Substitutions in a minibinder against a Bifidobacterium AbiEi domain protein

The target was the AbiEi antitoxin C-terminal domain-containing protein from Bifidobacterium.

Target sequence: MTLTSGPLAPLLRDGDLPGPMNLNRLAGFGTLCKLDSANAYTLQDSTTLYGRASIVATVMPRNAVACGTTAAWVWLGGLFPATIDILSSSHFRALRHGRKVRVFNRKTLPDHVIQVGPVRTTTPVRTACDLALITTIETEDMMYEVICMLMQEYRFQPDDCLETLQQSRHIRNASQARALFHVIAGRGQ

Starting minibinder sequence: MRNFIIIHVKYMRGKKEEPIKFLFDPESITQESINEAKKYVKDTLLKEYGVTEENILSMKVEKIER

Predicted structure:
């Protein structure tokens, strides 16, 4: 059972380490991944859904919902995202762990959000929608692959994403996102 | 390859019903893992949302076996 009682504090600091070891030395051995000069997480904690959710919960602003690339990391793992993506009506400009906080204030229905351990995050379907909406020419190939991985791992279809997009009016880049999901649907058939 | 439990909760906040979903990925779906998930939900609702058990209207269990 990977269920635990509430969130753990998965970030390590030099003061948490035994003896002469420090974050730089342990990262060099491949036992942890640094977030910034003072904080790291263990690779073991990042191998499970709950471990990744716990890590994200400690790097996010309170009362926010993880979305975009941050939610994708919770669901899929891989490289920790370059930005902290959140849904919030509040504006944040401070860096967190050396990363820009990207704040999205898009219409969000209750069915778009799910609690995973200590973090609220967009569902895999809504995460795929949000990734498609923020895709640029430079990120297109990467976003396509991440969206396909979400669909495979969590067993949903491009039509689920298209239905989710229809639930909101006046979404910027909606035609771009729909085109991407139609391309994915054509290749999967 | 993965088993999921989704617990669909309705609770009272003042006079308003609020929905929230919780996801769990147990090694197996058993009565024990379901009971542990429900306990986690109750603990989280109290600690993070200030919701006592008497204000929890329903906890519907959805099982996804892969």
């Amino acid at each position: 059972m990977t269920l635990t009682s509430g969130p753990l504090a998965p970030l390590l600091r030099d003061g948490d380490l035994p003896g002469p070891m420090n974050l730089n030395r342990l990262a060099g051995f491949g036992t942890l991944c640094k977030l910034d000069s003072a904080n790291a997480y263990t690779l073991q904690d990042s191998t499970t859904l709950y471990g990744r959710a716990s890590i994200v919960a400690t790097v996010m602003p309170r009362n926010a919902v993880a979305c975009g690339t941050t939610a994708a990391w919770v669901w899929l793992g891989g490289l920790f995202p370059a930005t902290i993506d959140i849904l919030s009506s509040s504006h944040f400009r401070a860096l967190r762990h050396g990363r820009k906080v990207r704040v999205f204030n898009r219409k969000t229905l209750p069915d778009h959000v799910i609690q995973v351990g200590p973090v609220r995050t967009t569902t895999p379907v809504r995460t795929a929608c949000d990734l498609a909406l923020i895709t640029t020419i430079e990120t297109e190939d990467m976003m396509y692959e991440v969206i396909c991985m979400l669909m495979q791992e969590y067993r949903f279809q491009p039509d689920d994403c298209l239905e989710t997009l229809q639930q909101s009016r006046h979404i910027r880049n909606a035609s771009q996102a729909r085109a991407l999901f139609h391309v994915i649907a054509g290749r999967g058939q | 390859m993965r088993n999921f439990i989704i617990i669909h909760v309705k609770y009272m906040r003042g006079k308003k019903e609020e929905p929230i979903k919780f996801l769990f990925d147990p090694e197996s779906i058993t009565q024990e893992s379901i009971n542990e998930a429900k306990k986690y939900v109750k603990d989280t609702l109290l600690k993070e949302y200030g919701v006592t058990e008497e204000n929890i209207l329903s906890m519907k269990v959805e099982k996804i076996e892969r």

All structures and binding outcomes came from computer modelling, and none was measured.

1. Changing the binder's phenylalanine 22 to methionine, glutamate 27 to aspartate and tyrosine 40 to phenylalanine was predicted to be very harmful relative to the starting design, which remained the template. Phe22 in strand 2 had rested against target Gln115, and Tyr40 in the helix against target Gly117, while loop residue Glu27 had no stable contact. The variant could not be placed reliably on the target. Loss of the ring at position 22 was a plausible cause, but was not tested alone.

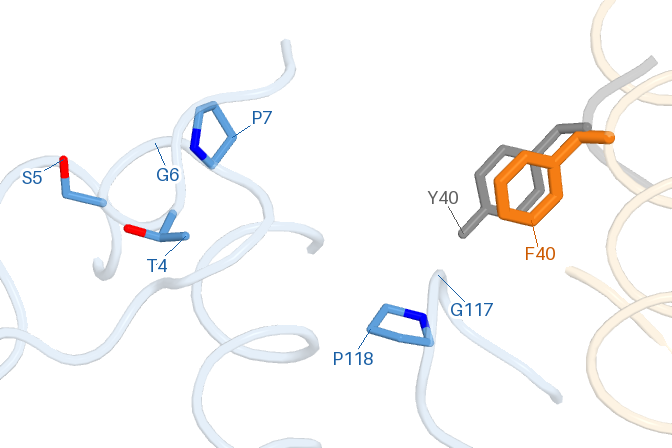
Tyrosine 40 to phenylalanine near target Gly117 and Pro118, with the old side chain gray, the new one orange and target residues blue. Dashes in these pictures mark polar contacts in a single prediction; only those that persist from model to model count as bonds in the text.

2. With isoleucine 6 changed to valine and leucine 23 to proline, the variant scored far below the template. Ile6 in strand 1 had only grazed target Ile114. Leu23 in strand 2 had packed against target Trp75, Ile114 and Val116, and its backbone had hydrogen-bonded to target Tyr50 and the backbone of target Gln115. No convincing complex was obtained. Proline lacks an amide hydrogen and fits poorly in strands, so it probably disrupted the pairing between binder and target.

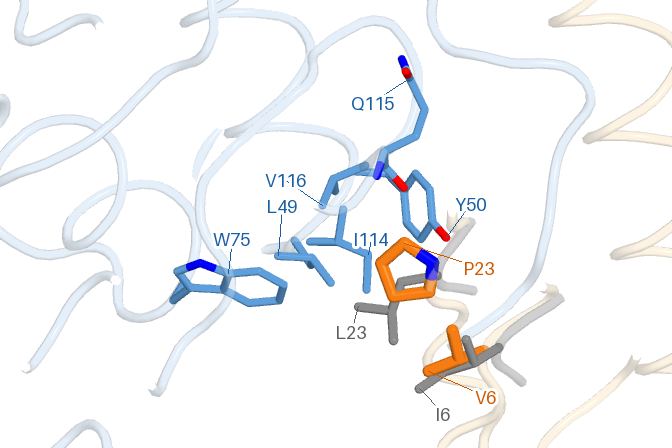
Leucine 23 to proline and isoleucine 6 to valine, with target Trp75, Ile114, Gln115 and Val116.

3. Substituting phenylalanine 24 to histidine and alanine 37 to glutamine gave a much poorer predicted binder. Phe24 in strand 2 had leaned on target Tyr50, whereas histidine found no lasting partner, and the binder's adjacent Asp25 lost its contact with target Leu49. Helix position 37 had no consistent contact in either form. The more polar histidine may have been a poor match for this hydrophobic patch, although the bulkier glutamine could also have contributed.

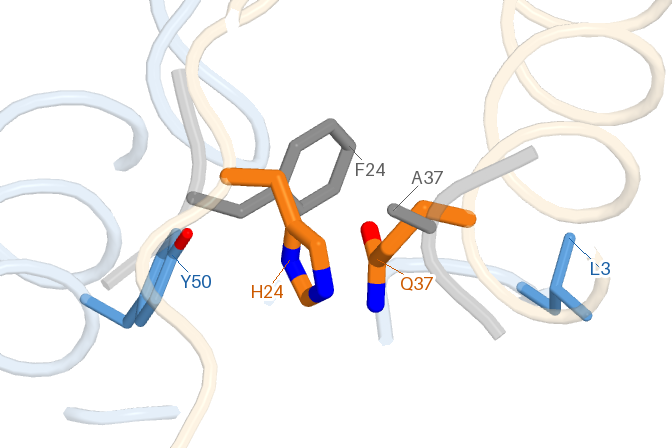
Phenylalanine 24 to histidine and alanine 37 to glutamine, with target Leu3 and Tyr50.

4. The combination of lysine 21 to isoleucine, phenylalanine 24 to glycine and proline 26 to tyrosine was predicted to be strongly deleterious. Lys21 in strand 2 had lain along target Asp111 and Ile114 and hydrogen-bonded to the backbones of target Asp111 and Gln115. Loop residue Pro26 had no regular partner. The variant's position on the target was uncertain. Isoleucine has no side-chain hydrogen-bond donor, and glycine both removed the Phe24 ring and may have loosened the strand.

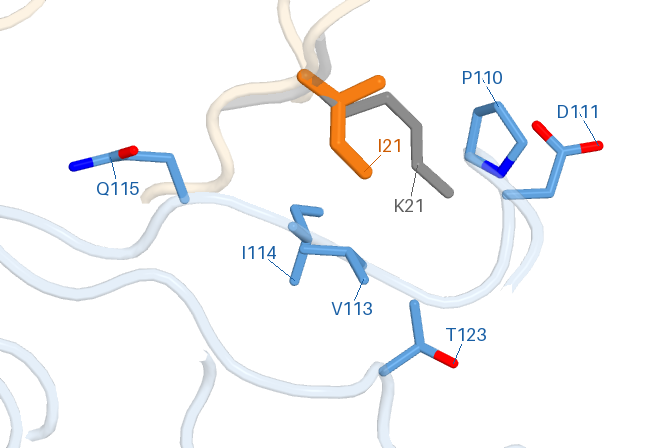
Lysine 21 to isoleucine, overlaid on the template's pose beside target Asp111, Ile114 and Gln115.

5. A variant carrying alanine 37 to glycine, tyrosine 40 to phenylalanine and leucine 46 to phenylalanine, all in the helix, was inferior by the score. Phe40 still met target Gly117, and positions 37 and 46 had no stable contacts before or after. Elsewhere, binder Phe24 and Asp25 lost their packing against target Tyr50 and Leu49, respectively. This suggested an indirect effect, perhaps from a more flexible or repacked helix.

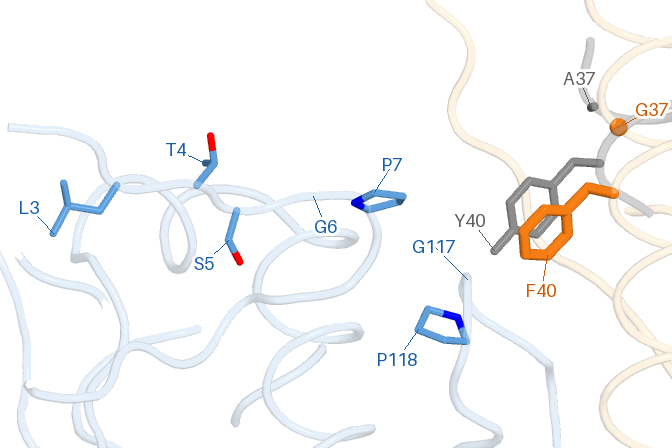
Tyrosine 40 to phenylalanine and alanine 37 to glycine, with target Leu3, Gly117 and Pro118.

6. Changing threonine 52 to proline and arginine 66 to leucine was predicted to be beneficial, and this variant became the template. Arg66 in strand 3 had sat against target Arg155, bringing like charges together. Leu66 kept that contact without the charge and also reached target Tyr154. Relief of repulsion and added nonpolar packing probably outweighed the loss of the Phe24 and Asp25 contacts with target Tyr50 and Leu49. Position 52 did not engage the target, although proline might have helped by stiffening its loop.

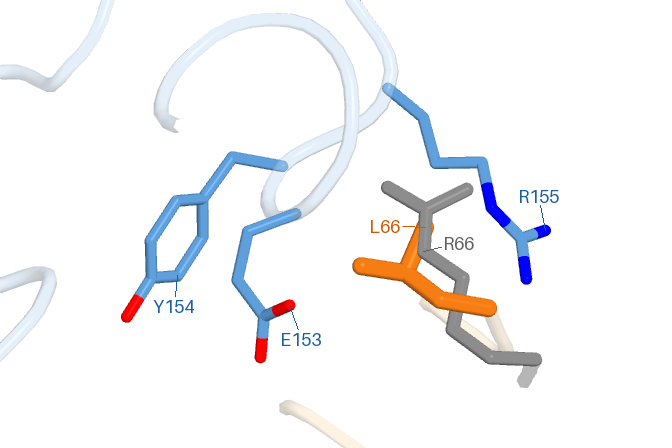
Arginine 66 to leucine, with target Glu153, Tyr154 and Arg155.

7. The variant with lysine 21 to methionine, aspartate 25 to glutamate and tyrosine 49 to lysine scored above the template and replaced it. Met21 preserved the packing and strand pairing of lysine but not its hydrogen bond to target Asp111. Loop residue Asp25 had by then rested on target Tyr50, whereas Glu25 only brushed target Leu49. In the helix, Lys49 gave up the hydrogen bond from Tyr49 to target Gln115. These losses did not explain the improvement, though a new contact between binder Arg2 and target Tyr154 may have contributed.

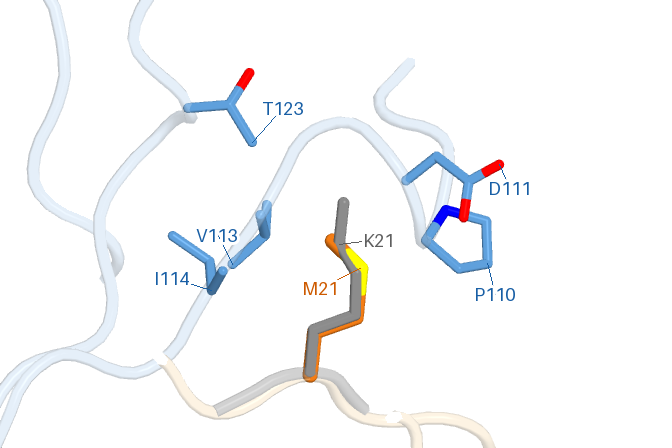
Lysine 21 to methionine, with target Pro110, Asp111 and Ile114.

8. Substituting phenylalanine 4 to methionine and lysine 47 to leucine produced a poorer predicted binder. Met4 in strand 1 contacted target Tyr154, as Phe4 had, and helix position 47 had no steady partner either way. A rigid aromatic ring may suit the tyrosine better than a flexible chain does, but the contacts alone did not account for the decline.

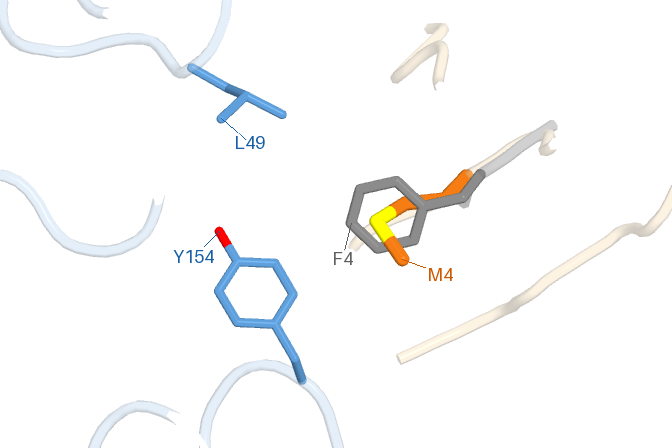
Phenylalanine 4 to methionine, with target Leu49 and Tyr154.

9. Together, lysine 15 to aspartate and alanine 37 to serine were predicted to be neutral, and the template was kept. The charge reversal fell in a loop that did not engage the target. Ser37 lost the faint contact of alanine with target Leu3, and binder Phe24, which lay against Leu3 in this template, also disengaged. Those contacts therefore appeared to matter little.

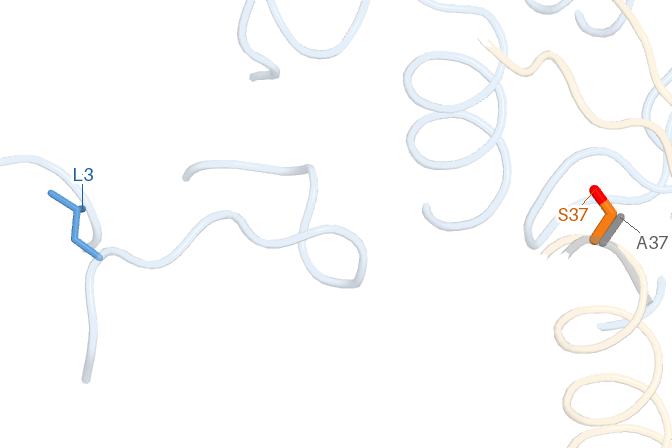
Alanine 37 to serine, with target Leu3.

10. Changing arginine 2 to asparagine and phenylalanine 22 to alanine was predicted to be very harmful. Arg2 in strand 1 had formed a salt bridge with target Glu153 and lain against target Tyr154, while Phe22 had covered target Gln115. Modelling gave no dependable arrangement for the variant. Neutral asparagine cannot form a salt bridge, and alanine offers little packing surface, so either substitution could have been responsible.

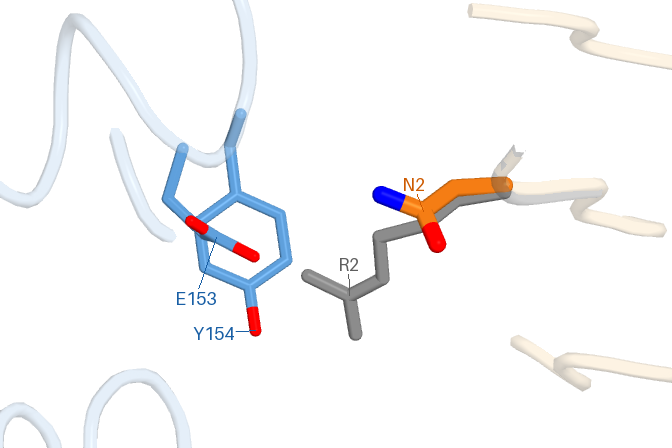
Arginine 2 to asparagine, overlaid on the template's pose beside target Glu153 and Tyr154.

11. A variant combining lysine 15 to aspartate, methionine 21 to glutamate, proline 26 to valine and glutamate 36 to alanine scored far below the template. Glu21 retained the strand pairing and the contact with target Ile114 but no longer met target Asp111, plausibly because the carboxylates repelled each other. Position 26 moved from target Met1 to Leu3, and helix position 36 kept only a marginal contact with the target's N terminus. Binder Phe4 also lost its packing against target Tyr154.

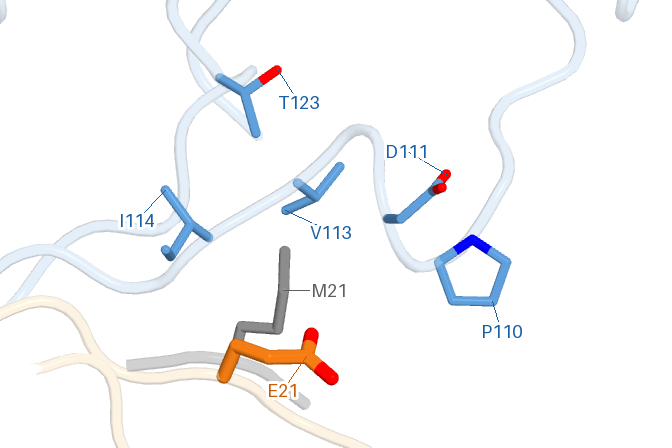
Methionine 21 to glutamate, with target Pro110, Asp111 and Ile114.

12. The set of phenylalanine 4 to leucine, phenylalanine 24 to tryptophan, glutamate 25 to tyrosine and serine 33 to alanine was predicted to be strongly deleterious. Phe4 and Phe24 had packed against target Tyr154 and Leu3, while Glu25 and helix residue Ser33 had skimmed target Leu49 and Met1, respectively. No well-defined complex emerged. Enlarging neighbouring side chains may have crowded the end of strand 2, compounding the removal of the Phe4 ring.

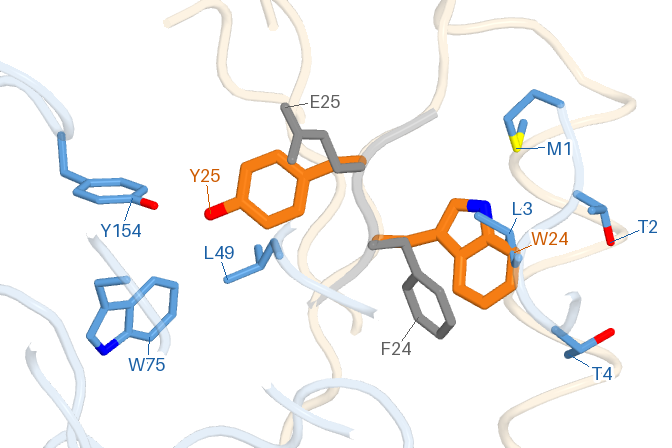
Glutamate 25 to tyrosine and phenylalanine 24 to tryptophan, overlaid on the template's pose near target Leu3, Leu49 and Trp75.

13. With isoleucine 6 changed to arginine, phenylalanine 22 to tyrosine, leucine 23 to phenylalanine and serine 33 to proline, the variant was far inferior by the score. Ile6 and Leu23 had both pressed against target Ile114, and Phe22 against target Gln115, whereas Ser33 had been peripheral. The variant could not be docked with confidence. Possible causes included a charge or an oversized ring at the hydrophobic patch, the added hydroxyl at position 22, and proline in the helix.

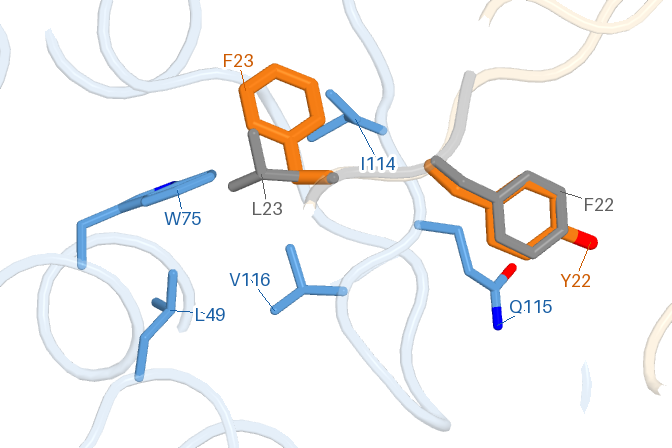
Leucine 23 to phenylalanine and phenylalanine 22 to tyrosine, overlaid on the template's pose near target Trp75, Ile114, Gln115 and Val116.

14. Substituting methionine 21 to lysine, leucine 23 to isoleucine, lysine 49 to tyrosine and asparagine 55 to aspartate gave a better predicted binder, which became the template. The reversions restored hydrogen bonds from Lys21 to the backbone of target Asp111 and from Tyr49 to target Gln115. Ile23 kept the strand pairing and the packing against target Trp75, Ile114 and Val116, and loop position 55 remained without a stable contact. The recovered bonds and the preference of isoleucine for strands may both have helped, but their effects were not separated.

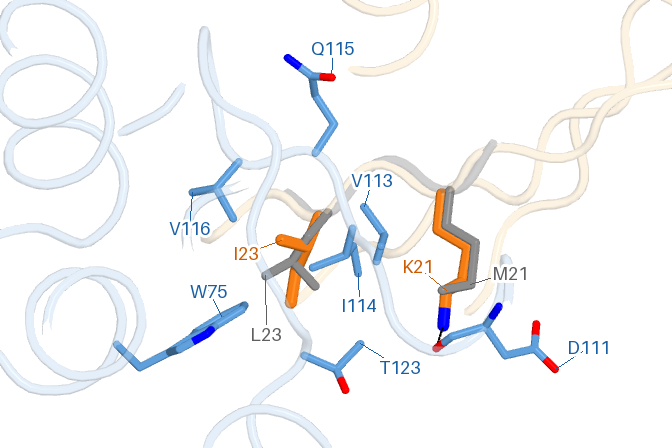
Methionine 21 to lysine and leucine 23 to isoleucine, with target Trp75, Asp111, Ile114 and Val116.

15. The variant with glutamate 25 to valine and serine 33 to arginine scored far below the template. Position 25 exchanged a glancing contact with target Leu49 for a backbone hydrogen bond to target Tyr50, and Arg33 settled against target Leu3, which serine had only grazed. Meanwhile, binder Arg2 lost its hydrogen bond and packing with target Tyr154 and gained both with target Glu153. That shift may have been costly, but the contacts did not clearly explain so large a decline.

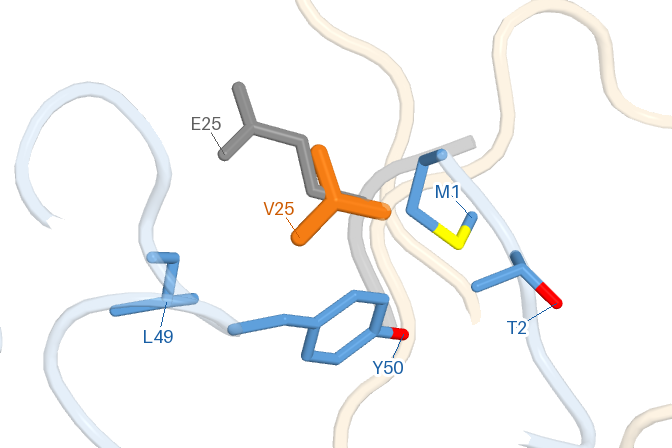
Glutamate 25 to valine, with target Leu49 and Tyr50.

The best design was variant 14, a far better predicted binder than the starting design, with a confidently modelled interface. Its net substitutions were leucine 23 to isoleucine, aspartate 25 to glutamate, threonine 52 to proline, asparagine 55 to aspartate and arginine 66 to leucine.

Final sequence: MRNFIIIHVKYMRGKKEEPIKFIFEPESITQESINEAKKYVKDTLLKEYGVPEEDILSMKVEKIEL

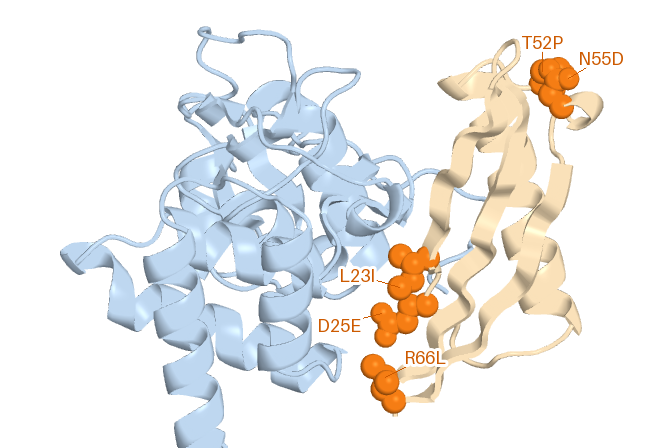
The whole final complex, with the target pale blue, the binder pale orange and side chains that differ from the start as orange spheres.

Overall, the predictions favored a binder whose strand 2 paired with the target backbone at Gln115 and presented an aliphatic residue, isoleucine or leucine, at position 23 to target Trp75, Ile114 and Val116. Position 21 suited a long side chain, lysine or methionine, with lysine adding a hydrogen bond to target Asp111. Phenylalanine was favored at positions 22 and 24 and tyrosine at 40, although their replacements always came with other substitutions. Binder Tyr49 supplied a hydrogen bond to target Gln115 but was not indispensable. At a second patch, target Glu153, Tyr154 and Arg155 were best matched by arginine at binder position 2, an aromatic ring at 4 and an uncharged hydrophobic residue at 66.

Since substitutions were always tested in groups, what to avoid could only be inferred. The predictions disfavored proline or glycine in strand 2 or the helix, like charges facing target Asp111 or Arg155, added bulk or charge at the central hydrophobic patch, and loss of packing around target Tyr154.